# Side-chain swaps in a minibinder against an Altererythrobacter phasin

The target was a phasin protein from Altererythrobacter.

Target sequence: MERQTTPGQRTAVTSAGFAERWREVHRAGQEIAAMAALSKESLSGELERFPEEIEAIGGARWTLAQETLSDIDAMLRPGLSALRAIAARGQDTTAPALALWREFHASRSALMALTVSQPLAEAPVTAERITA

Starting binder sequence: MRKREAEDELIKALREFFEFIKRMASSGSGKSKVKLLFLIEFFLALVPFVDFDEFREFIREIFR

Computed backbone of the complex, before any changes:
Amino acid sequence: MERQTTPGQRTAVTSAGFAERWREVHRAGQEIAAMAALSKESLSGELERFPEEIEAIGGARWTLAQETLSDIDAMLRPGLSALRAIAARGQDTTAPALALWREFHASRSALMALTVSQPLAEAPVTAERITA
Amino acid sequence: MRKREAEDELIKALREFFEFIKRMASSGSGKSKVKLLFLIEFFLALVPFVDFDEFREFIREIFR
């Protein structure tokens, strides 16, 4: 039995914890992309900016971003473990890696759209008490 | 070391991924259904890499 889980380090809900987790899922995503024979640059560009932007918007979008990122992480961790196990057996990971990449990329795109989608930037006004 | 550990790790990962699918399925969100379909497609893409006997035991365990 392994009690090696780092207590609380990965469950931080602060913006610093979000940014760290954001980098971690991108690191995993890049590994999956490599297994799917995709370009590394397909993920570049948003690593630092998005966490600051979504936190600045705050409110319900910030809450949804945290939940969505948590779901991405929960998907990628066992998915990447499976792909690594297949690779360790000397088998071709391309097809399953591409399937996982497509879900990751779609989820990532939906998450990043939270800083772009509006209706008008006033949507958070009615969600004041949710931010607590 | 290499092959045996990789097989154990694959089954372990399938188990963890199935638990994630179950959690998504119980959420009750309408958006979860589309995402669930994607996750099932990935899950099924892994099945050919799992030995049939291992897959049967995995299925028996989750359906008990």
């Amino acid at each position: 039995m392994e009690r090696q889980t780092t207590p609380g380090q990965r469950t931080a809900v602060t913006s610093a914890g979000f940014a760290e987790r954001w980098r971690e899922v991108h690191r995993a995503g890049q590994e999956i992309a490599a297994m799917a024979a995709l370009s590394k640059e397909s993920l570049s560009g948003e690593l630092e900016r998005f966490p600051e932007e979504i936190e600045a918007i705050g409110g319900a979008r910030w809450t949804l971003a945290q939940e969505t990122l948590s779901d991405i992480d929960a998907m990628l961790r066992p998915g990447l473990s499976a792909l690594r196990a297949i690779a360790a057996r000397g088998q071709d990971t391309t097809a399953p890696a591409l399937a996982l990449w497509r879900e990751f990329h779609a989820s990532r795109s939906a998450l990043m759209a939270l800083t772009v989608s509006q209706p008008l930037a006033e949507a958070p006004v009615t969600a004041e008490r949710i931010t607590a | 070391m290499r092959k045996r550990e990789a097989e154990d790790e694959l089954i372990k990962a399938l188990r963890e991924f199935f638990e994630f699918i179950k959690r998504m399925a119980s959420s009750g969100s309408g958006k979860s259904k589309v995402k669930l379909l994607f996750l099932i497609e990935f899950f099924l893409a892994l099945v050919p890499f799992v030995d049939f006997d291992e897959f049967r035991e995995f299925i028996r365990e989750i359906f008990r």

Every structure and every effect on binding described here was a computational prediction, not an experimental measurement.

## Glu9Leu

Glu9, in the binder's first helix, only grazed target Ala85. Its leucine mutant scored level with the starting design, which remained the incumbent. Leu9 brushed target Ser81 and Ala85, while binder Phe42 lost contact with target Ala99. The leucine probably buried too little surface here for its hydrophobicity to matter.

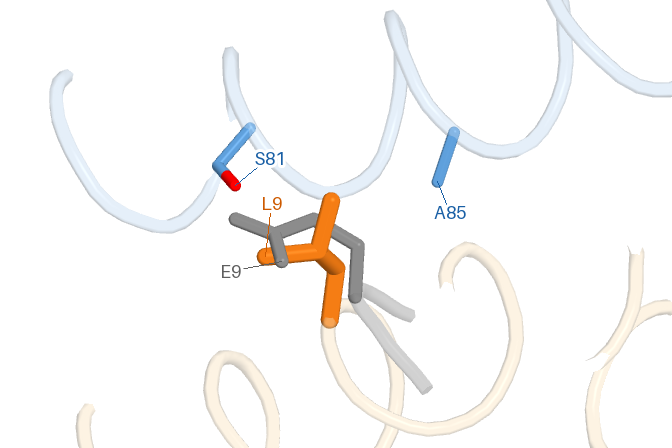
Glu9Leu near target Ser81 and Ala85, with the old side chain in gray, the new one in orange and target residues in blue. Throughout, dashed lines are the polar contacts of just the one model drawn; a bond that most other predictions lack is treated as absent in the text.

## Lys35Leu

Lys35, in the binder's second helix, formed a salt bridge with target Glu103 and a hydrogen bond to target Ser107. Leucine was disfavored by the calculation and was dropped. The mutant could not be placed reliably on the target, so its contacts were unknown. A hydrocarbon side chain can make neither interaction, and it presumably left this polar patch without a partner.

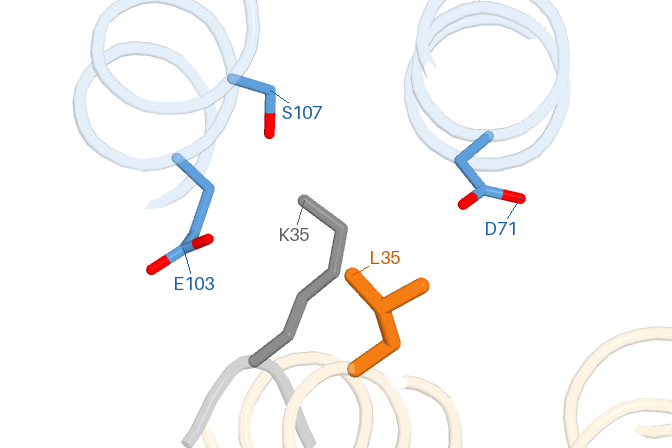
Lys35Leu with target Asp71, Glu103 and Ser107.

## Leu10Gly

Leu10, in the binder's first helix, rested against target Ala82 and Ile86. The glycine mutant came out behind in the prediction, and the leucine stayed. No dependable model of the complex emerged. Glycine removes the whole side chain and makes the backbone more flexible, so the swap may have both emptied a hydrophobic contact and loosened the helix.

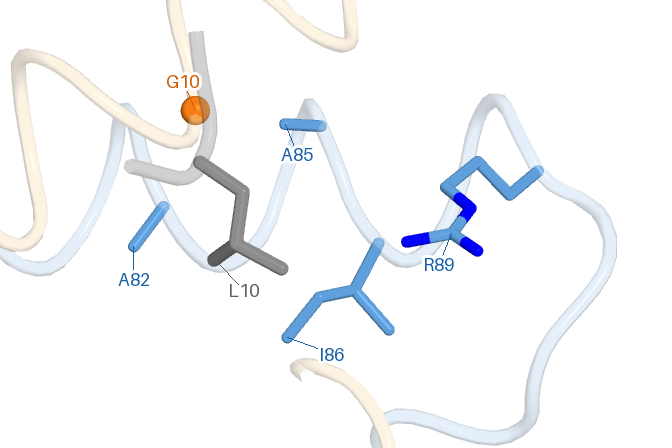
Leu10Gly with target Ala82, Ala85, Ile86 and Arg89.

## Lys35His

Binder Lys35 still paired with target Glu103 and Ser107 when it was swapped for histidine. Predicted binding was greatly improved, and this mutant became the incumbent.

His35 hydrogen-bonded to target Glu103 and lay against that residue, Ala106 and Ser107. Three more contacts appeared along the second helix: binder Phe38 with target Ala106, binder Leu39 with target Glu103, and binder Phe42 with target Leu83. The imidazole ring probably suited the site because it combined hydrogen bonding, which leucine lacked, with a flat packing surface, which lysine lacked. The salt bridge itself appeared dispensable.

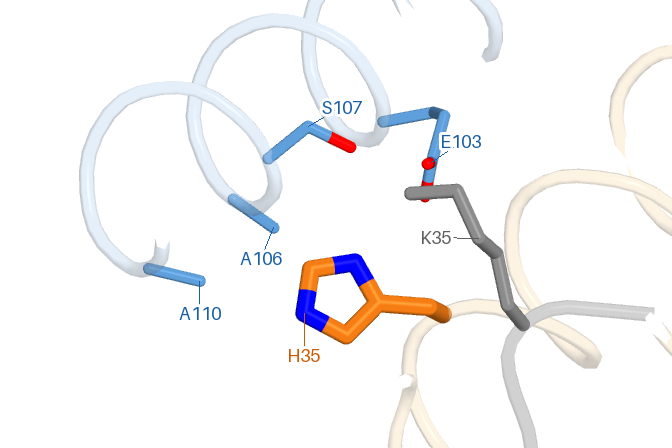
Lys35His with target Glu103, Ala106, Ser107 and Ala110.

## Lys3Glu

Lys3, near the start of the binder's first helix, had no persistent contact with the target. Reversing its charge was expected to hurt binding, and the swap was not kept. Glu3 did not engage the target either, so the contacts offered no explanation.

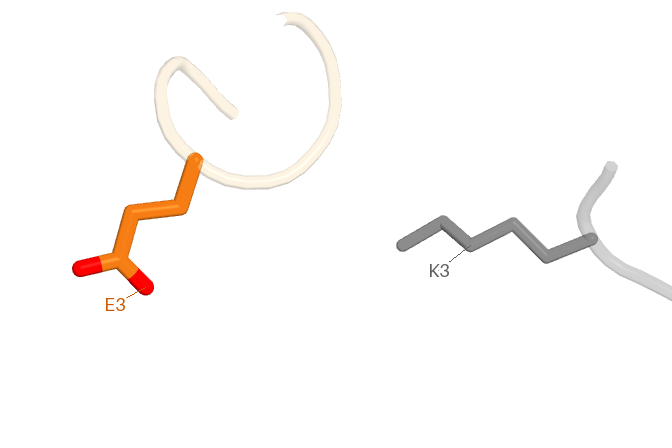
Lys3Glu, with the old binder overlaid on the new pose and no target residue near enough to draw.

## Glu16Pro

Glu16, midway along the binder's first helix, leaned on target Pro78. The proline mutant scored far below the incumbent and was discarded.

Pro16 still touched target Pro78, and binder Leu46 gained target Pro96. On the second helix, however, binder His35, Phe38 and Leu39 lost their packing against target Ser107, Ala106 and Glu103, respectively. Proline cannot donate the backbone hydrogen bond that a helix needs, and a distortion of the first helix may have shifted the second.

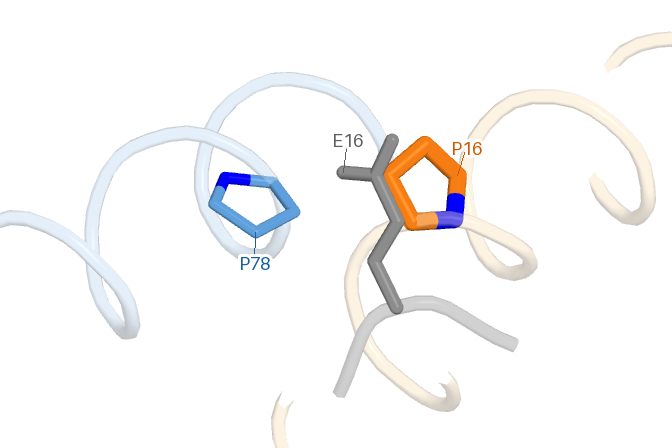
Glu16Pro beside target Pro78.

## Ala6Leu

In the incumbent, Ala6 of the binder's first helix made no lasting contact with the target. Leucine left predicted binding essentially unchanged, and the alanine was retained. The longer side chain did reach target Ala85, Ala88 and Arg89. These contacts lay at the edge of the interface and may have been too exposed to add much.

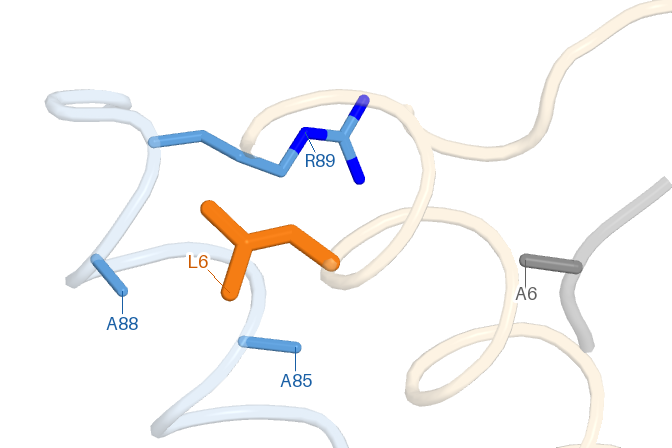
Ala6Leu with target Ala85, Ala88 and Arg89, the old binder overlaid on the new pose.

## Phe49Leu

Phe49, in the binder's second helix, nestled against target Ile86, Gln91 and Pro96 and made a backbone hydrogen bond with target Arg89. The calculation disfavored leucine, so the incumbent stood.

Leu49 kept only the Pro96 contact. Its neighbors rearranged: binder Leu46 moved from target Ala82 to Ile86, binder Leu10 and Ala45 picked up target Ala85 and Ala95, respectively, and binder Phe42 lost target Ala99. Leucine is hydrophobic, but it seemed too small to span the site that the phenyl ring had covered.

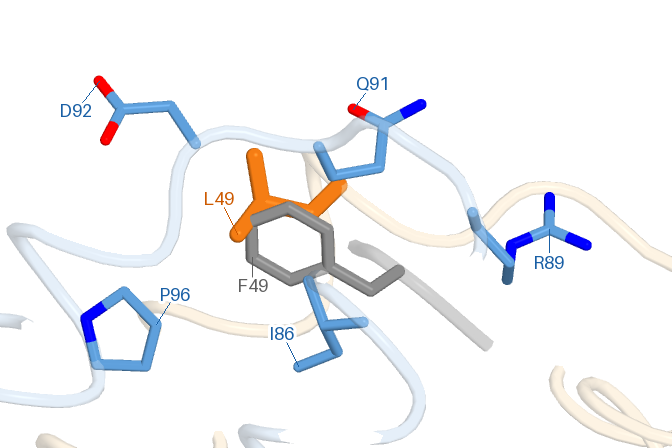
Phe49Leu with target Ile86, Arg89, Gln91, Asp92 and Pro96.

## Leu39His

Leu39, one helical turn from His35 on the binder, lay against target Glu103. The histidine mutant came out about even in the prediction and was not adopted. His39 kept the packing and added a hydrogen bond to Glu103, but His35 lost its own bond to that residue. The two histidines apparently competed for one carboxylate, with no net gain.

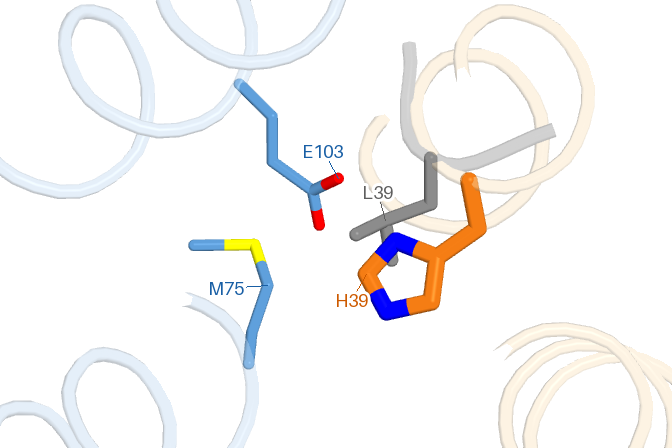
Leu39His with target Met75 and Glu103.

## Phe20Ser

Phe20, in the binder's first helix, covered target Asp71, Ala74 and Met75. Predicted binding was sharply reduced with serine, and the swap was rejected. The calculation found no trustworthy arrangement of the complex. A small polar side chain probably could not replace the broad surface that the ring presented to Ala74 and Met75.

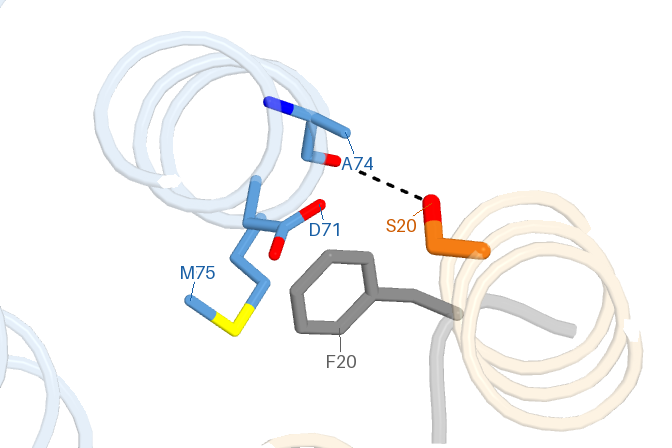
Phe20Ser with target Asp71, Ala74 and Met75.

## Glu41His

Glu41, in the binder's second helix, formed a salt bridge with target Arg102. The histidine mutant scored above the incumbent and replaced it, carrying His35 forward with His41.

His41 gave up the salt bridge and made only light contact with target Ala99, which did not readily explain the gain. Exposed salt bridges often contribute little because water competes for both charges, and this one may have been cheap to lose.

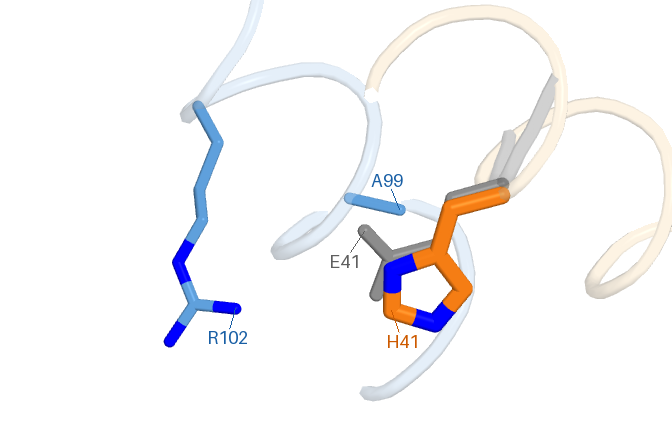
Glu41His with target Ala99 and Arg102.

## Phe49His

Binder Phe49 retained its contacts with target Ile86, Gln91 and Pro96 and its backbone bond with target Arg89. Swapping it for histidine was expected to hurt binding severely, and the phenylalanine stayed.

His49 preserved the backbone bond and the packing on Ile86 and Gln91, and even hydrogen-bonded to Gln91, but it no longer reached Pro96. Elsewhere, binder Leu46 met target Pro96, binder Leu10 met target Arg89, and binder Glu54 formed a salt bridge with that arginine. These additions did not compensate. Taken with the leucine mutant, the result suggested that the site needed a side chain both large and nonpolar.

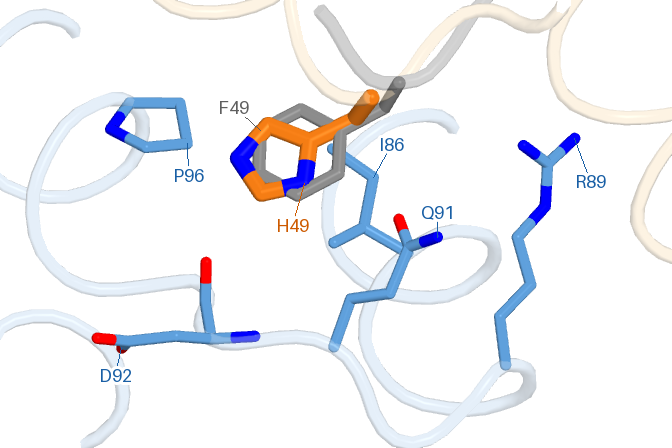
Phe49His with target Ile86, Arg89, Gln91, Asp92 and Pro96.

## Phe43Ala

Phe43, in the binder's second helix, did not consistently touch the target. The alanine mutant came out far behind in the prediction and was set aside.

Ala43 also stayed clear of the target, but other contacts shifted. Binder Phe17 lost target Leu100, binder His35 lost target Ala106, and binder Leu39 moved from target Glu103 to Met75. Phe43 may have belonged to the binder's own core, bracing the helices that presented these side chains.

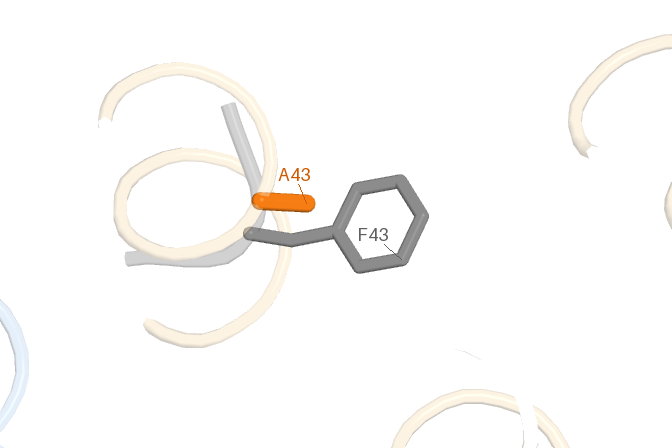
Phe43Ala, with no target residue close enough to be shown.

## Phe49Ala

Binder Phe49, whose ring bridged target Ile86, Gln91 and Pro96, was swapped for alanine. The mutant was strongly disfavored by the calculation, leaving the incumbent in place. Its position on the target was too uncertain for contacts to be assigned. A methyl group presumably left most of the site empty, in keeping with the need for nonpolar bulk inferred from leucine and histidine.

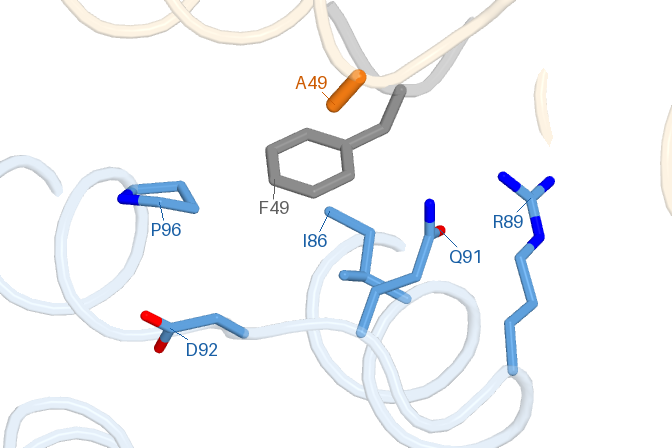
Phe49Ala overlaid on the earlier design's pose, with target Ile86, Arg89, Gln91, Asp92 and Pro96.

## Glu9Gln

Binder Glu9 had no regular contact with the target in the incumbent. Glutamine was expected to help binding, and it joined His35 and His41 in a new incumbent.

Gln9 hydrogen-bonded to both the backbone and the side chain of target Ser81 and rested on target Ala85. Binder Met1 also gained contact with target Ala88, and binder Glu7 formed a salt bridge with target Arg89. Unlike glutamate or leucine, glutamine has a side chain that can donate hydrogen bonds. Leucine had removed the charge without benefit, albeit in the starting design, so the new bonds were the likelier source of the gain.

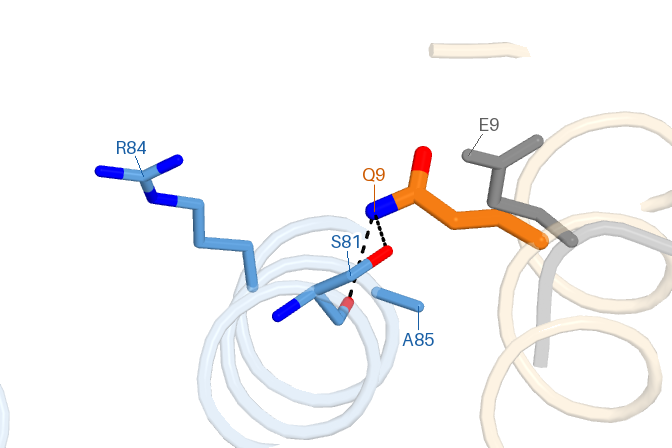
Glu9Gln with target Ser81, Arg84 and Ala85.

## Phe20Tyr

The ring of binder Phe20 sat over target Asp71, Ala74 and Met75. With tyrosine, predicted binding was about the same, and the incumbent kept phenylalanine. Tyr20 maintained the packing on Ala74 and Met75 and hydrogen-bonded to the backbone of Asp71. Set beside the serine mutant, this suggested that the aromatic ring did the work, while the hydroxyl was merely tolerated.

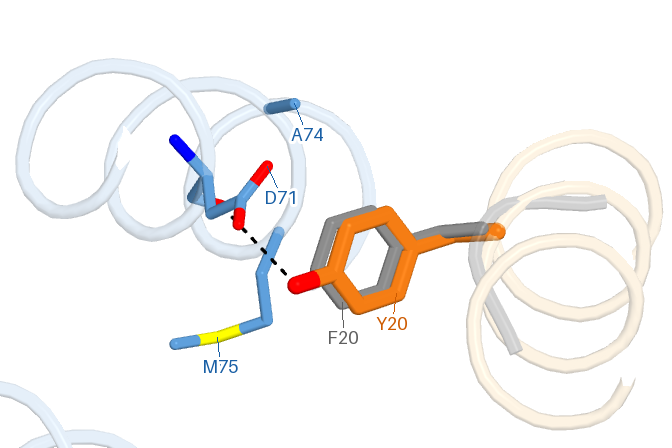
Phe20Tyr with target Asp71, Ala74 and Met75.

## Glu7Asp

Glu7, in the binder's first helix, made a salt bridge with target Arg89. The aspartate mutant scored on a par with the incumbent and was not carried forward. Asp7 formed the same bridge despite being one carbon shorter, probably because the long, flexible arginine could accommodate either acid.

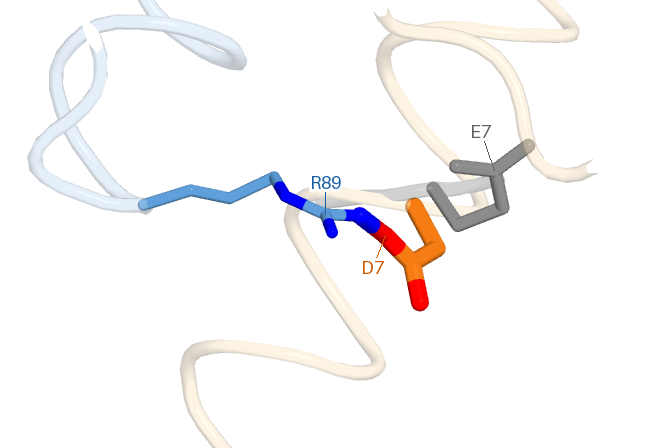
Glu7Asp beside target Arg89.

## The final design

The best design was Glu9Gln + Lys35His + Glu41His. It scored far above the starting binder, and its interface was modelled with confidence.

Final binder sequence: MRKREAEDQLIKALREFFEFIKRMASSGSGKSKVHLLFLIHFFLALVPFVDFDEFREFIREIFR

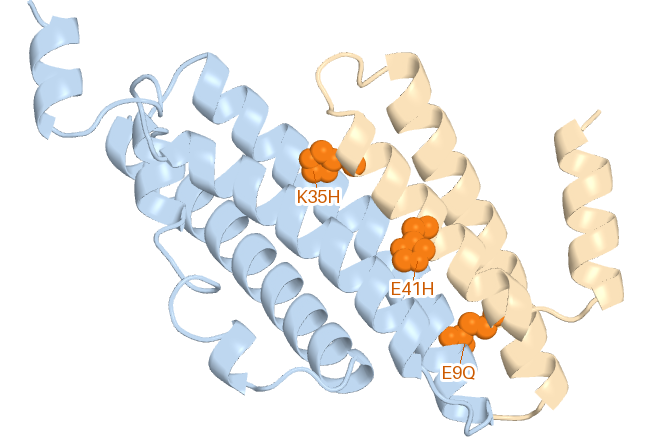
The final complex, with the target in pale blue, the binder in pale orange and the side chains that differ from the start as orange spheres.

## What the predictions favored against this target

The predictions favored a hydrophobic face spread over two binder helices. Position 20 needed an aromatic ring over target Ala74 and Met75, either phenylalanine or tyrosine. At position 49, against target Ile86, Gln91 and Pro96, phenylalanine outperformed every smaller or more polar replacement tried. Leu10 was preferred to glycine on target Ala82 and Ile86. Binder Phe17 and Phe42 packed broadly around target Gly79 and Leu100, although neither was varied.

Around this face, the calculation favored polar side chains that could both pack and hydrogen-bond: histidine at 35 against target Glu103, Ala106 and Ser107, and glutamine at 9 against target Ser81 and Ala85. Histidine was also preferred to glutamate at 41, near target Ala99, for less evident reasons. Either acid served at 7 opposite target Arg89.

Leucine at 6 or 9 and a second histidine beside target Glu103 brought no predicted benefit. The predictions argued for avoiding leucine at 35, glutamate at 3, proline or glycine within the first helix, and the loss of large hydrophobic side chains, including Phe43, which seemed to support the interface from within the binder.